User: The target is the antitoxin HicB from Enterobacteriaceae: MFFSVGVETPKDDQTAYGITVPAFDCFGFGCVSAADSQAEIPAMAREAILAIVEDMVLSGAYSVDDIHDEGCLTYSDHSNYKHCDSWFLVDVDLTLDMP

The starting antibody Fv, with heavy and light chains each numbered sequentially, is: VH: EVQLVESGGGLVQPGGSLRLSCAASGFGFRRRAMNWVRQAPGKGLEWVGEILSKKRSYTTHYAESVKGRFTISRDDSKNSLYLQMNSLKTEDTAVYYCARGEPSGGYYLTSNDDNGPWGQGTTVTVSS VL: DIVMTQTPLSLSVTPGQPASISCKSSQSLPELAGRTYLNWVLQKPGQSPQRLIYEVSKRSSGVPDRFSGSGSGTDFTLKISRVEAEDVGVYYCMQVASLLTFGQGTKLEIK

Backbone model:
């Protein structure tokens, strides 16, 4: 499943890259992460997504089928994600690393 | 539903040892840092220590007041967190809680998940 | 290490009146993805702590809208617009962006 990922570029060397995955906000689960380098961003986004999906499913309130992504263009126009300066898609296998 | 159930508390003499357990369910325990928090009678909440996920090599950190005496461990196959307490002092008398921490990678997620509960705790009494 | 300082440490309020609790951190709390990881918890008499507010201002499920949180940087506030008898207990601010740290607690009582 593809997920839109918003990135906040650090403004100084004491700040990490900010990572936001909006698809979970409608459920009340925030999916955020950080990375020390640009090369780490996709891996950190995937780990955050898998962690949140596992928590959602194990809560007993949601299934994987309830999750949907609205696309980068939709999220990039939303005021809640204005802190993100770039966007990309990440493909995550939601069945591979689940209990 | 997220549940955390502490056990193993009891009465112990100063200098004694005790092992606490925390059983977790309803979330991805293996992916989360886990914490011990305590509350002495009539006092506030005090962080005791943490253990990170396997991805973070199960790294541990401790409050200065317990360093060298307490050891945190976990068994991801049993969704269980442990606190080994040695050389106990009367100051260690408290209700002990386990608390869920951040997901793997060591970065903090929000507590948007309203299932970040506290259990009922387990009481440790250190007295002669 | 971050130190969280609450004021007042004790508060006695007539039912229906507002209450306000301040929490100050020794250094600016880090922001991640536009979010500040500052929570408020309530421990009612004889109970375990329960979360009221997360991310400075967001109410946990089932928390009445008379509770509100605000703040940024080092200064954070919990407000109760109209205190009710069920609100008695000890309120803690806590930061969860680093090692868990708690304020000293503010005991709320009805007079």
């Amino acid at each position: 499943m593809f997920f839109s990922v918003g990135v906040e570029t650090p403004k100084d060397d004491q700040t990490a890259y900010g990572i936001t995955v909006p698809a979970f906000d409608c459920f009340g689960f925030g999916c955020v992460s950080a990375a020390d380098s640009q090369a780490e961003i996709p891996a950190m986004a995937r780990e955050a997504i898998l962690a949140i999906v596992e928590d959602m499913v194990l809560s007993g309130a949601y299934s994987v089928d309830d999750i949907h992504d609205e696309g980068c263009l939709t999220y990039s126009d939303h005021s809640n994600y204005k802190h993100c300066d770039s966007w990309f898609l990440v493909d995550v296998d939601l069945t591979l690393d689940m209990p | 539903e997220v549940q955390l159930v502490e056990s193993g508390g009891g009465l112990v003499q100063p200098g004694g040892s005790l092992r606490l357990s925390c059983a977790a369910s309803g979330f991805g325990f293996r992916r989360r840092a886990m914490n011990w928090v305590r509350q002495a009678p009539g006092k506030g909440l005090e962080w005791v220590g943490e253990i990170l996920s396997k991805k973070r090599s199960y790294t541990t950190h401790y409050a200065e007041s317990v360093k060298g005496r307490f050891t945190i461990s976990r068994d991801d196959s049993k969704n269980s967190l442990y606190l080994q307490m040695n050389s106990l002092k009367t100051e260690d008398t408290a209700v002990y809680y386990c608390a869920r921490g951040e997901p793997s990678g060591g970065y903090y997620l929000t507590s948007n998940d309203d299932n970040g509960p506290w259990g009922q705790g387990t009481t440790v009494t250190v007295s002669s | 290490d971050i130190v969280m300082t609450q004021t007042p440490l004790s508060l006695s309020v007539t039912p229906g009146q507002p209450a306000s609790i301040s929490c100050k951190s020794s250094q600016s709390l880090p922001e991640l993805a536009g979010r500040t990881y500052l929570n408020w918890v309530l421990q009612k008499p004889g109970q375990s702590p329960q979360r009221l507010i997360y991310e400075v201002s967001k109410r946990s499920s089932g928390v009445p809208d008379r509770f509100s949180g605000s703040g940024s940087g080092t200064d954070f506030t919990l407000k109760i617009s109209r205190v009710e008898a069920e609100d008695v207990g000890v309120y803690y601010c806590m930061q969860v962006a680093s090692l868990l740290t708690f304020g000293q607690g503010t005991k709320l009582e009805i007079k």

All structures and effects on binding here are computed predictions, not measurements.

What does heavy G28->Y/G105->I do?

Model: It is predicted to diminish binding greatly. In the parent, the backbone of heavy G28 in CDR-H1 hydrogen bonds to target D55, while heavy G105 in CDR-H3 grazes target M44. The mutant cannot be placed reliably on the target, and this design alone cannot separate the two mutations.

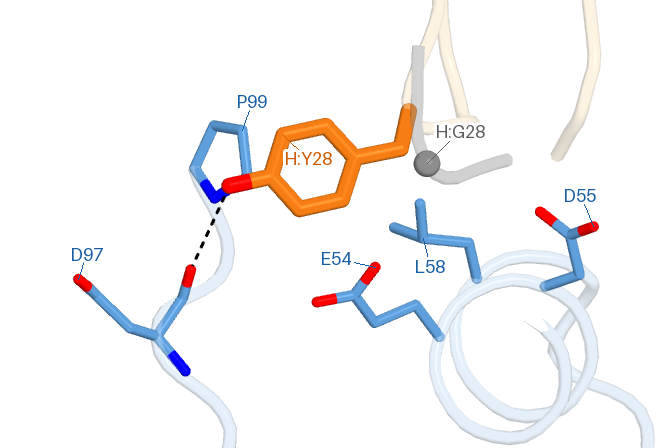
Heavy G28->Y near target E54, D55 and L58, with the old side chain gray, the new one orange and target residues blue. Only one of the repeated predictions is pictured each time, with dashes for its possible hydrogen bonds; the text goes by what most predictions agree on, which may be fewer bonds.

User: What about heavy G105->M/N112->R?

Model: This design ranks about level with the parent, which stays. Heavy M105 lies against target E47 and A48. Further along CDR-H3, R112 keeps the asparagine's contact with target F29 but loses target G28.

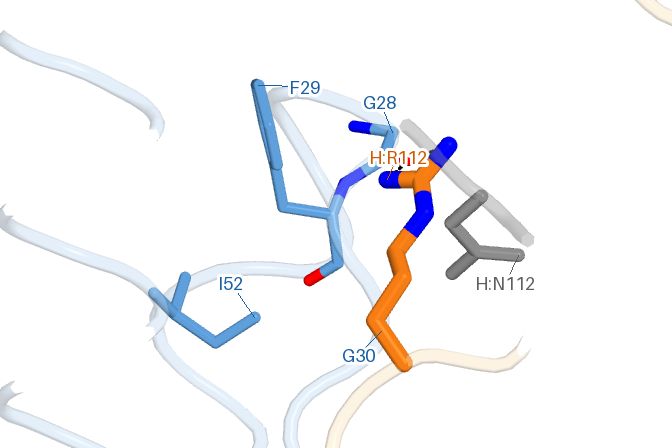
Heavy N112->R near target G28, F29 and G30, with the old binder superimposed on the new pose.

User: And light G34->Y?

Model: Little change is expected, so it is not kept. This CDR-L1 glycine only brushes target E8 and H83. Tyrosine rests against H83 and makes a backbone hydrogen bond to E8, but the closer contact brings no computed gain.

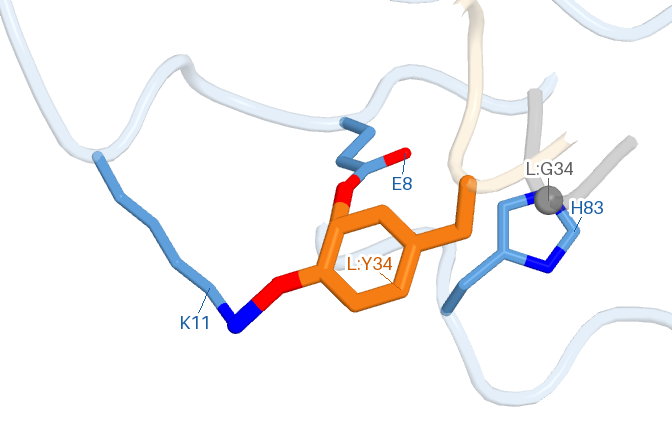
Light G34->Y beside target E8, K11 and H83.

User: How does heavy G105->V fare?

Model: It is computed to be neutral, and the parent stands. The faint contact with target M44 goes, and valine finds no lasting partner, although heavy T110 now meets target G30.

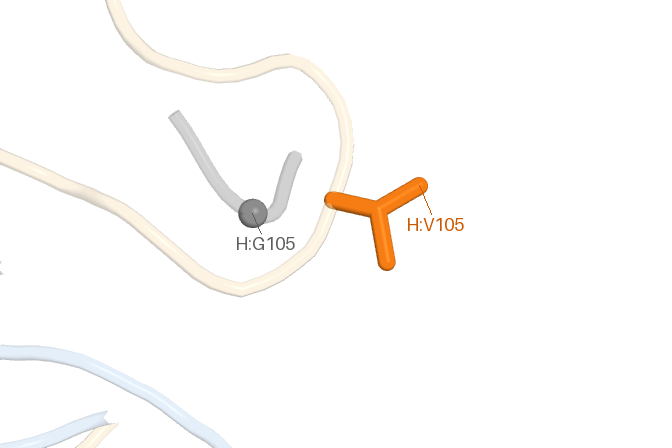
Heavy G105->V, with the old binder overlaid on the new pose and no target residue near enough to draw.

User: What happens with heavy R30->T/R31->V?

Model: This is expected to be a much weaker binder. Both CDR-H1 arginines form salt bridges with target E54 and hydrogen bond to the backbone of target D97. Heavy R30 also pairs with the D97 side chain, and heavy R31 lies on target L50 and A51. The mutant has no dependable pose, plausibly because short, neutral side chains cannot engage this acidic patch.

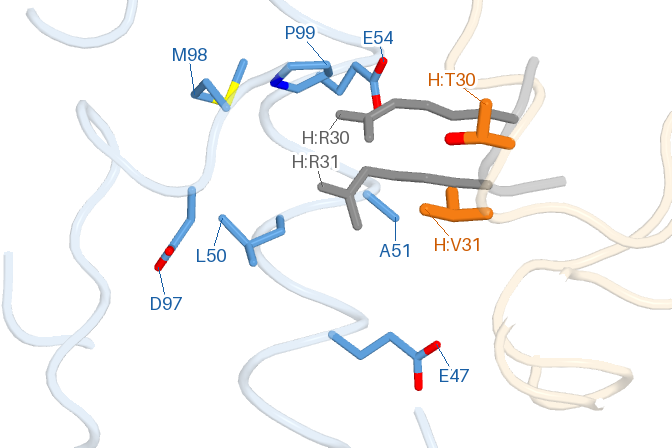
Heavy R30->T/R31->V with target L50, A51, E54 and D97.

User: And heavy R30->F?

Model: It is expected to hurt. Phenylalanine touches target E54, but the salt bridges to E54 and D97 and the hydrogen bond to the D97 backbone are gone. A new contact between heavy Y108 and target A48 apparently does not compensate.

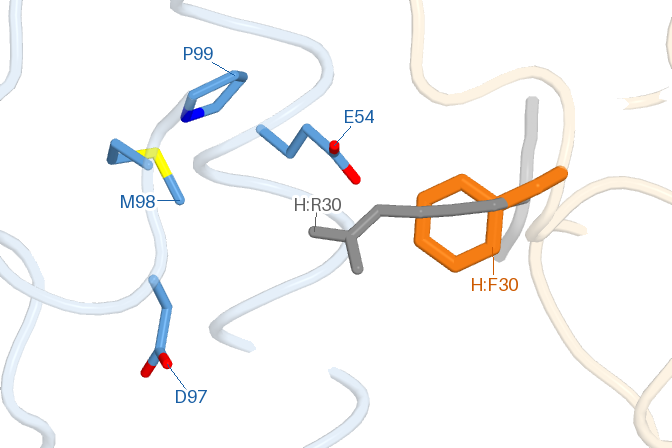
Heavy R30->F near target E54, D97 and M98.

User: What does heavy G28->K/G105->I give?

Model: It ranks far worse. The parent's hydrogen bond from heavy G28 to target D55 and slight contact from heavy G105 to target M44 give way to an uncertain pose. Lysine might seem suited to the acidic surroundings, but no benefit appears in this pairing.

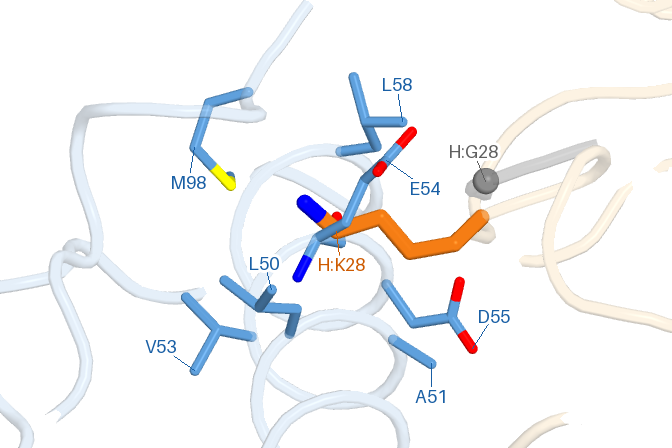
Heavy G28->K overlaid on the parent's pose, near target E54, D55 and L58.

User: How about heavy R31->L?

Model: The mutation is computed to be unfavorable. Leucine touches target A51 and E54, but gives up the E54 salt bridge, the L50 contact and the hydrogen bond to the D97 backbone. In this parent, nonpolar packing seems an incomplete substitute.

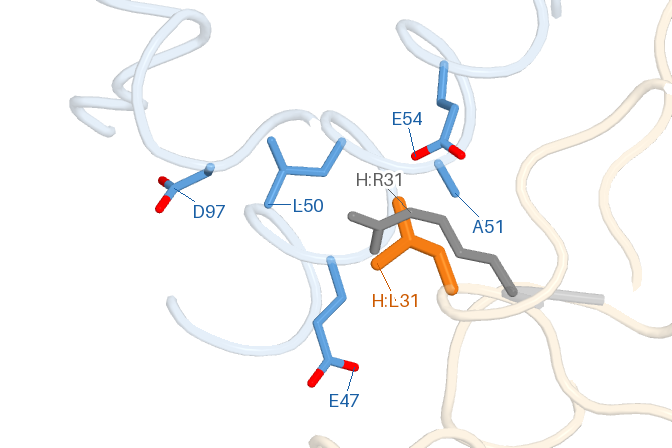
Heavy R31->L beside target L50, A51, E54 and D97.

User: And heavy G28->N?

Model: It is predicted to diminish binding sharply. Where glycine's backbone bonds to target D55, even asparagine alone leaves no trustworthy pose. The loop may need glycine's small size or backbone freedom, which would also fit the designs carrying tyrosine and lysine here.

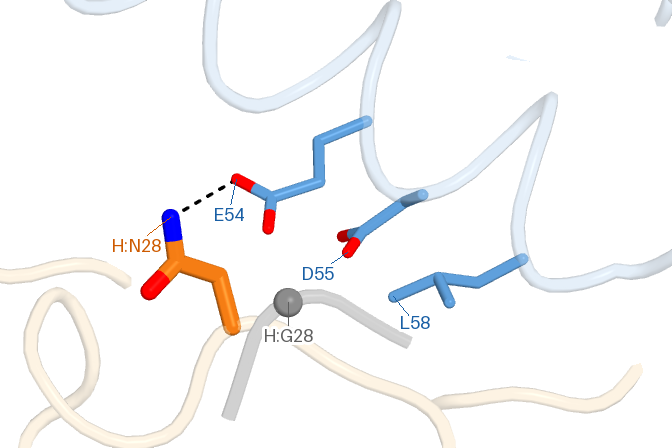
Heavy G28->N near target E54, D55 and L58.

User: What does heavy G26->I do?

Model: A much weaker binder is expected. Heavy G26 in CDR-H1 makes a main-chain hydrogen bond with the backbone of target S59. With isoleucine the complex is too uncertain for contacts to reveal the cause.

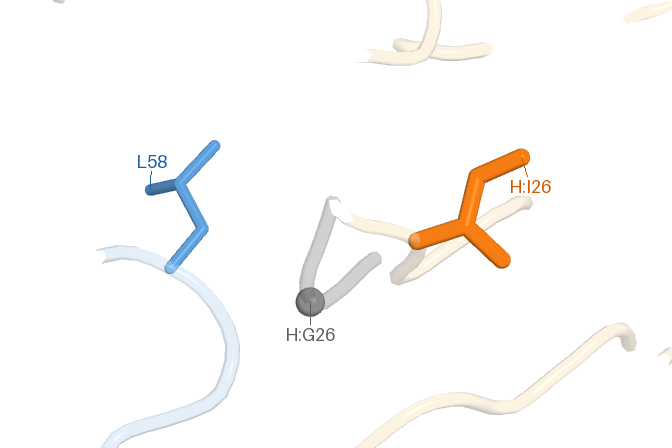
Heavy G26->I superimposed on the parent's pose, beside target L58.

User: What about heavy Y107->F/light A33->L?

Model: The design ranks worse. Heavy Y107 in CDR-H3 lies on target A34 and M44 and hydrogen bonds to D36, whereas phenylalanine, lacking the hydroxyl, holds no stable contact. Light L33 trades alanine's contacts with target V32 and H83 for E8, G18, I19 and T20, and light L32 gains target G18. Either mutation could be responsible.

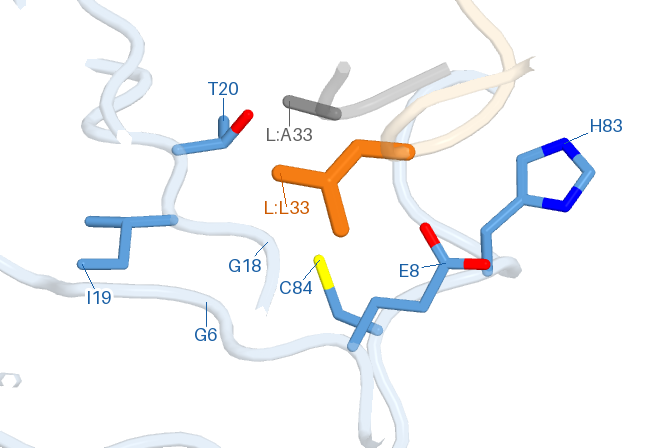
Light A33->L among target E8, G18, I19, T20 and H83.

User: And heavy G106->K/N112->K?

Model: Together they are predicted to boost binding, and this design becomes the parent. Heavy G106 has no steady partner, but K106 forms a salt bridge with target D36, rests on M44 and makes backbone hydrogen bonds with S33 and A34. Heavy K112 gives up target F29 and adds a main-chain hydrogen bond with target G28. Heavy Y107 also moves from target A34 toward E47, A48 and A51. Charge pairing and backbone bonding may both secure CDR-H3, though neither lysine can be credited alone.

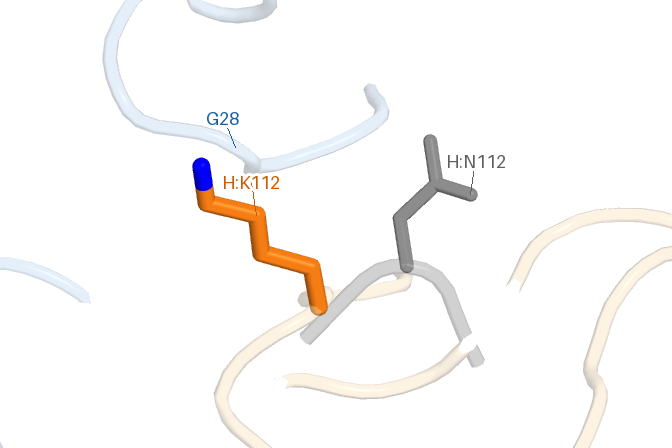
Heavy N112->K beside target G28, with the old binder overlaid on the new pose.

User: What does heavy D113->K/light L32->E do to this parent?

Model: It is computed to be strongly unfavorable. Heavy D113 in CDR-H3 only skims target Y62, while light L32 in CDR-L1 covers target V32, S33 and A34. Neither replacement keeps a steady contact, the binder shifts, and heavy R30 and R31 lose their salt bridges to target D97. Putting a charge where leucine lies against the strand is a plausible cause, but is not isolated.

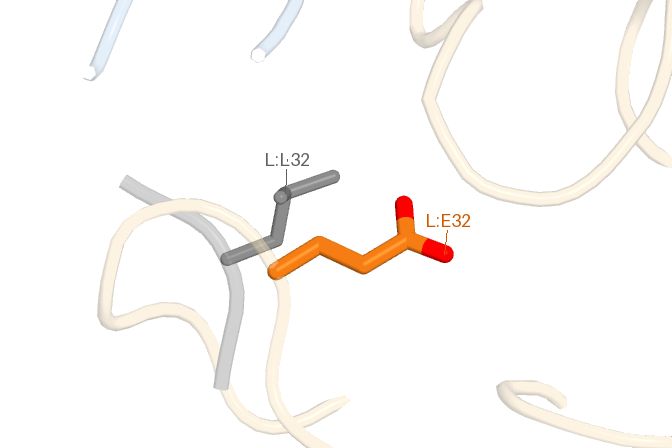
Light L32->E, with the old binder superimposed on the new pose and no target residue within drawing range.

User: How does heavy R31->E fare?

Model: It is expected to hurt badly. Arginine pairs with target E54 and D97, whereas glutamate keeps the A51 contact but sets a negative charge beside E54. Heavy R30 also loses its bonds to target D97, and heavy K55 in CDR-H2 its salt bridge to target E47, suggesting that repulsion unsettles the neighboring contacts.

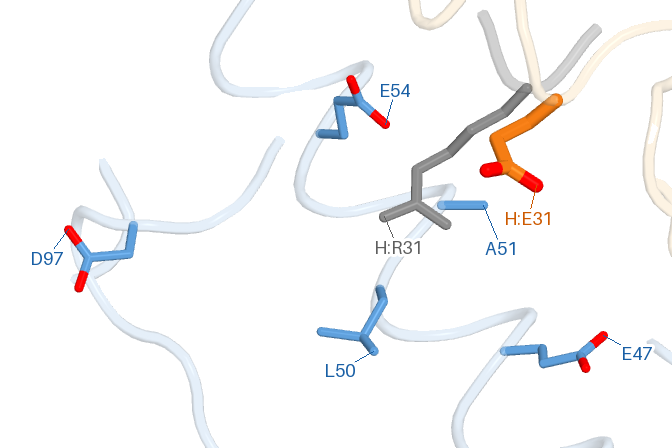
Heavy R31->E near target E47, A51, E54 and D97.

User: And heavy Y107->I?

Model: This is expected to be a much stronger binder, and it becomes the parent. Tyrosine contacts target S33, E47, A48 and A51; isoleucine exchanges A51 for M44 and keeps the rest. Heavy T110 gains a hydrogen bond to the backbone of target G30, although heavy K106 loses its bond to target S33 and light R35 its salt bridge to target D25. A compact, branched side chain may fit better between the target's strand and helix.

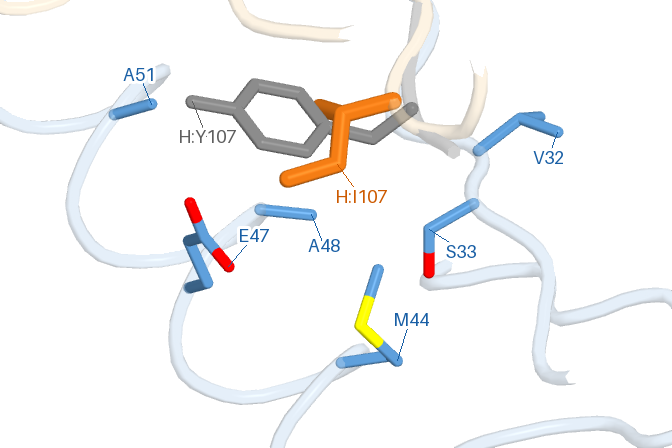
Heavy Y107->I among target S33, M44, E47 and A48.

User: What happens with heavy G26->K/light Y37->W?

Model: Predicted binding hardly changes, so the parent stays. Heavy K26 loses glycine's backbone bond to target S59 and only grazes D55, L58 and S59. In CDR-L1, light W37 sits against target V32, which tyrosine scarcely reaches. The links from heavy E1 to target S59 and heavy K55 to target E47 also go. Gains and losses may cancel, but glycine at heavy 26 appears dispensable in this setting.

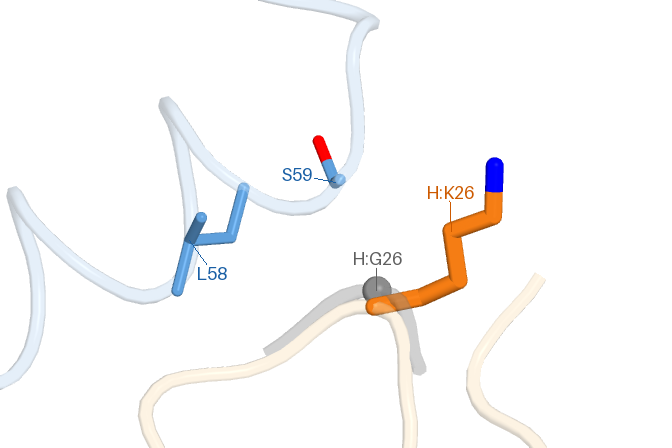
Heavy G26->K beside target L58 and S59.

User: What about heavy R31->L in the current parent?

Model: It ranks about the same and is not kept. Leucine again touches target A51 and E54 without arginine's polar bonds. Heavy R30 also loses its hydrogen bond to target D97, and heavy K55 its salt bridge to target E47. These contacts do not explain why the earlier penalty disappears, though the altered CDR-H3 may make the design more tolerant.

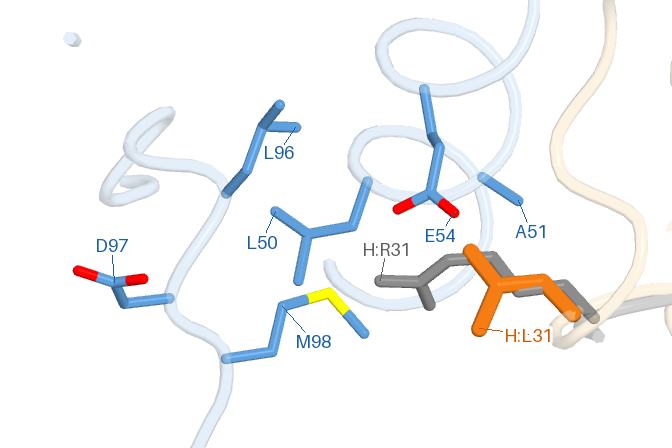
Heavy R31->L near target L50, A51, E54 and D97.

User: Which design ranks best overall, and what does this target want?

Model: The best carries heavy G106->K/Y107->I/N112->K and ranks far better than the start, with a confidently predicted interface: VH: EVQLVESGGGLVQPGGSLRLSCAASGFGFRRRAMNWVRQAPGKGLEWVGEILSKKRSYTTHYAESVKGRFTISRDDSKNSLYLQMNSLKTEDTAVYYCARGEPSGKIYLTSKDDNGPWGQGTTVTVSS VL: DIVMTQTPLSLSVTPGQPASISCKSSQSLPELAGRTYLNWVLQKPGQSPQRLIYEVSKRSSGVPDRFSGSGSGTDFTLKISRVEAEDVGVYYCMQVASLLTFGQGTKLEIK

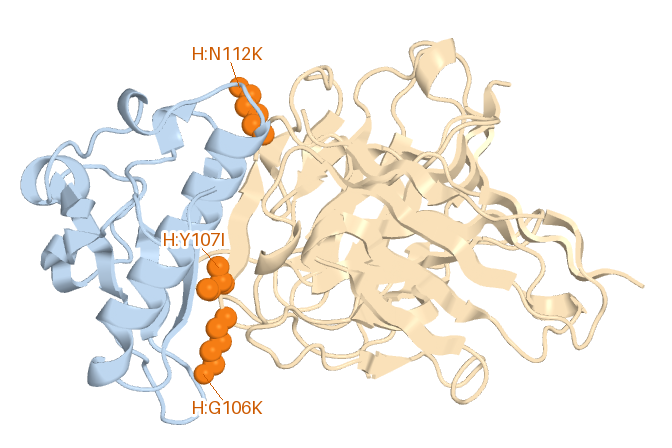
The whole final complex, with the target pale blue, the binder pale orange and the side chains of heavy G106->K/Y107->I/N112->K as orange spheres.

The predictions favor a CDR-H3 that runs along target residues 28 to 34, with main-chain hydrogen bonds from heavy K106, Y108, T110 and K112 to target A34, V32, G30 and G28, respectively. The two lysines are favored as a pair, with K106 reaching target D36. Alongside them, the clearest single gain is a branched aliphatic residue at heavy 107, against target S33, M44, E47 and A48. Heavy L109 adds nonpolar packing on target C31, A51 and I52, as light L32 does on target V32 to A34.

They also favor positive charge facing the acidic helix: heavy R30 and R31 at target E54 and nearby D97, heavy R32 at target D55, and heavy K55 at target E47. Leucine at heavy 31 is tolerated only with the altered CDR-H3, and heavy 28 is best left as glycine. The predictions argue against glutamate at heavy 31, phenylalanine at heavy 30, removing both of those arginines, isoleucine at heavy 26, and the pairs heavy Y107->F/light A33->L and heavy D113->K/light L32->E.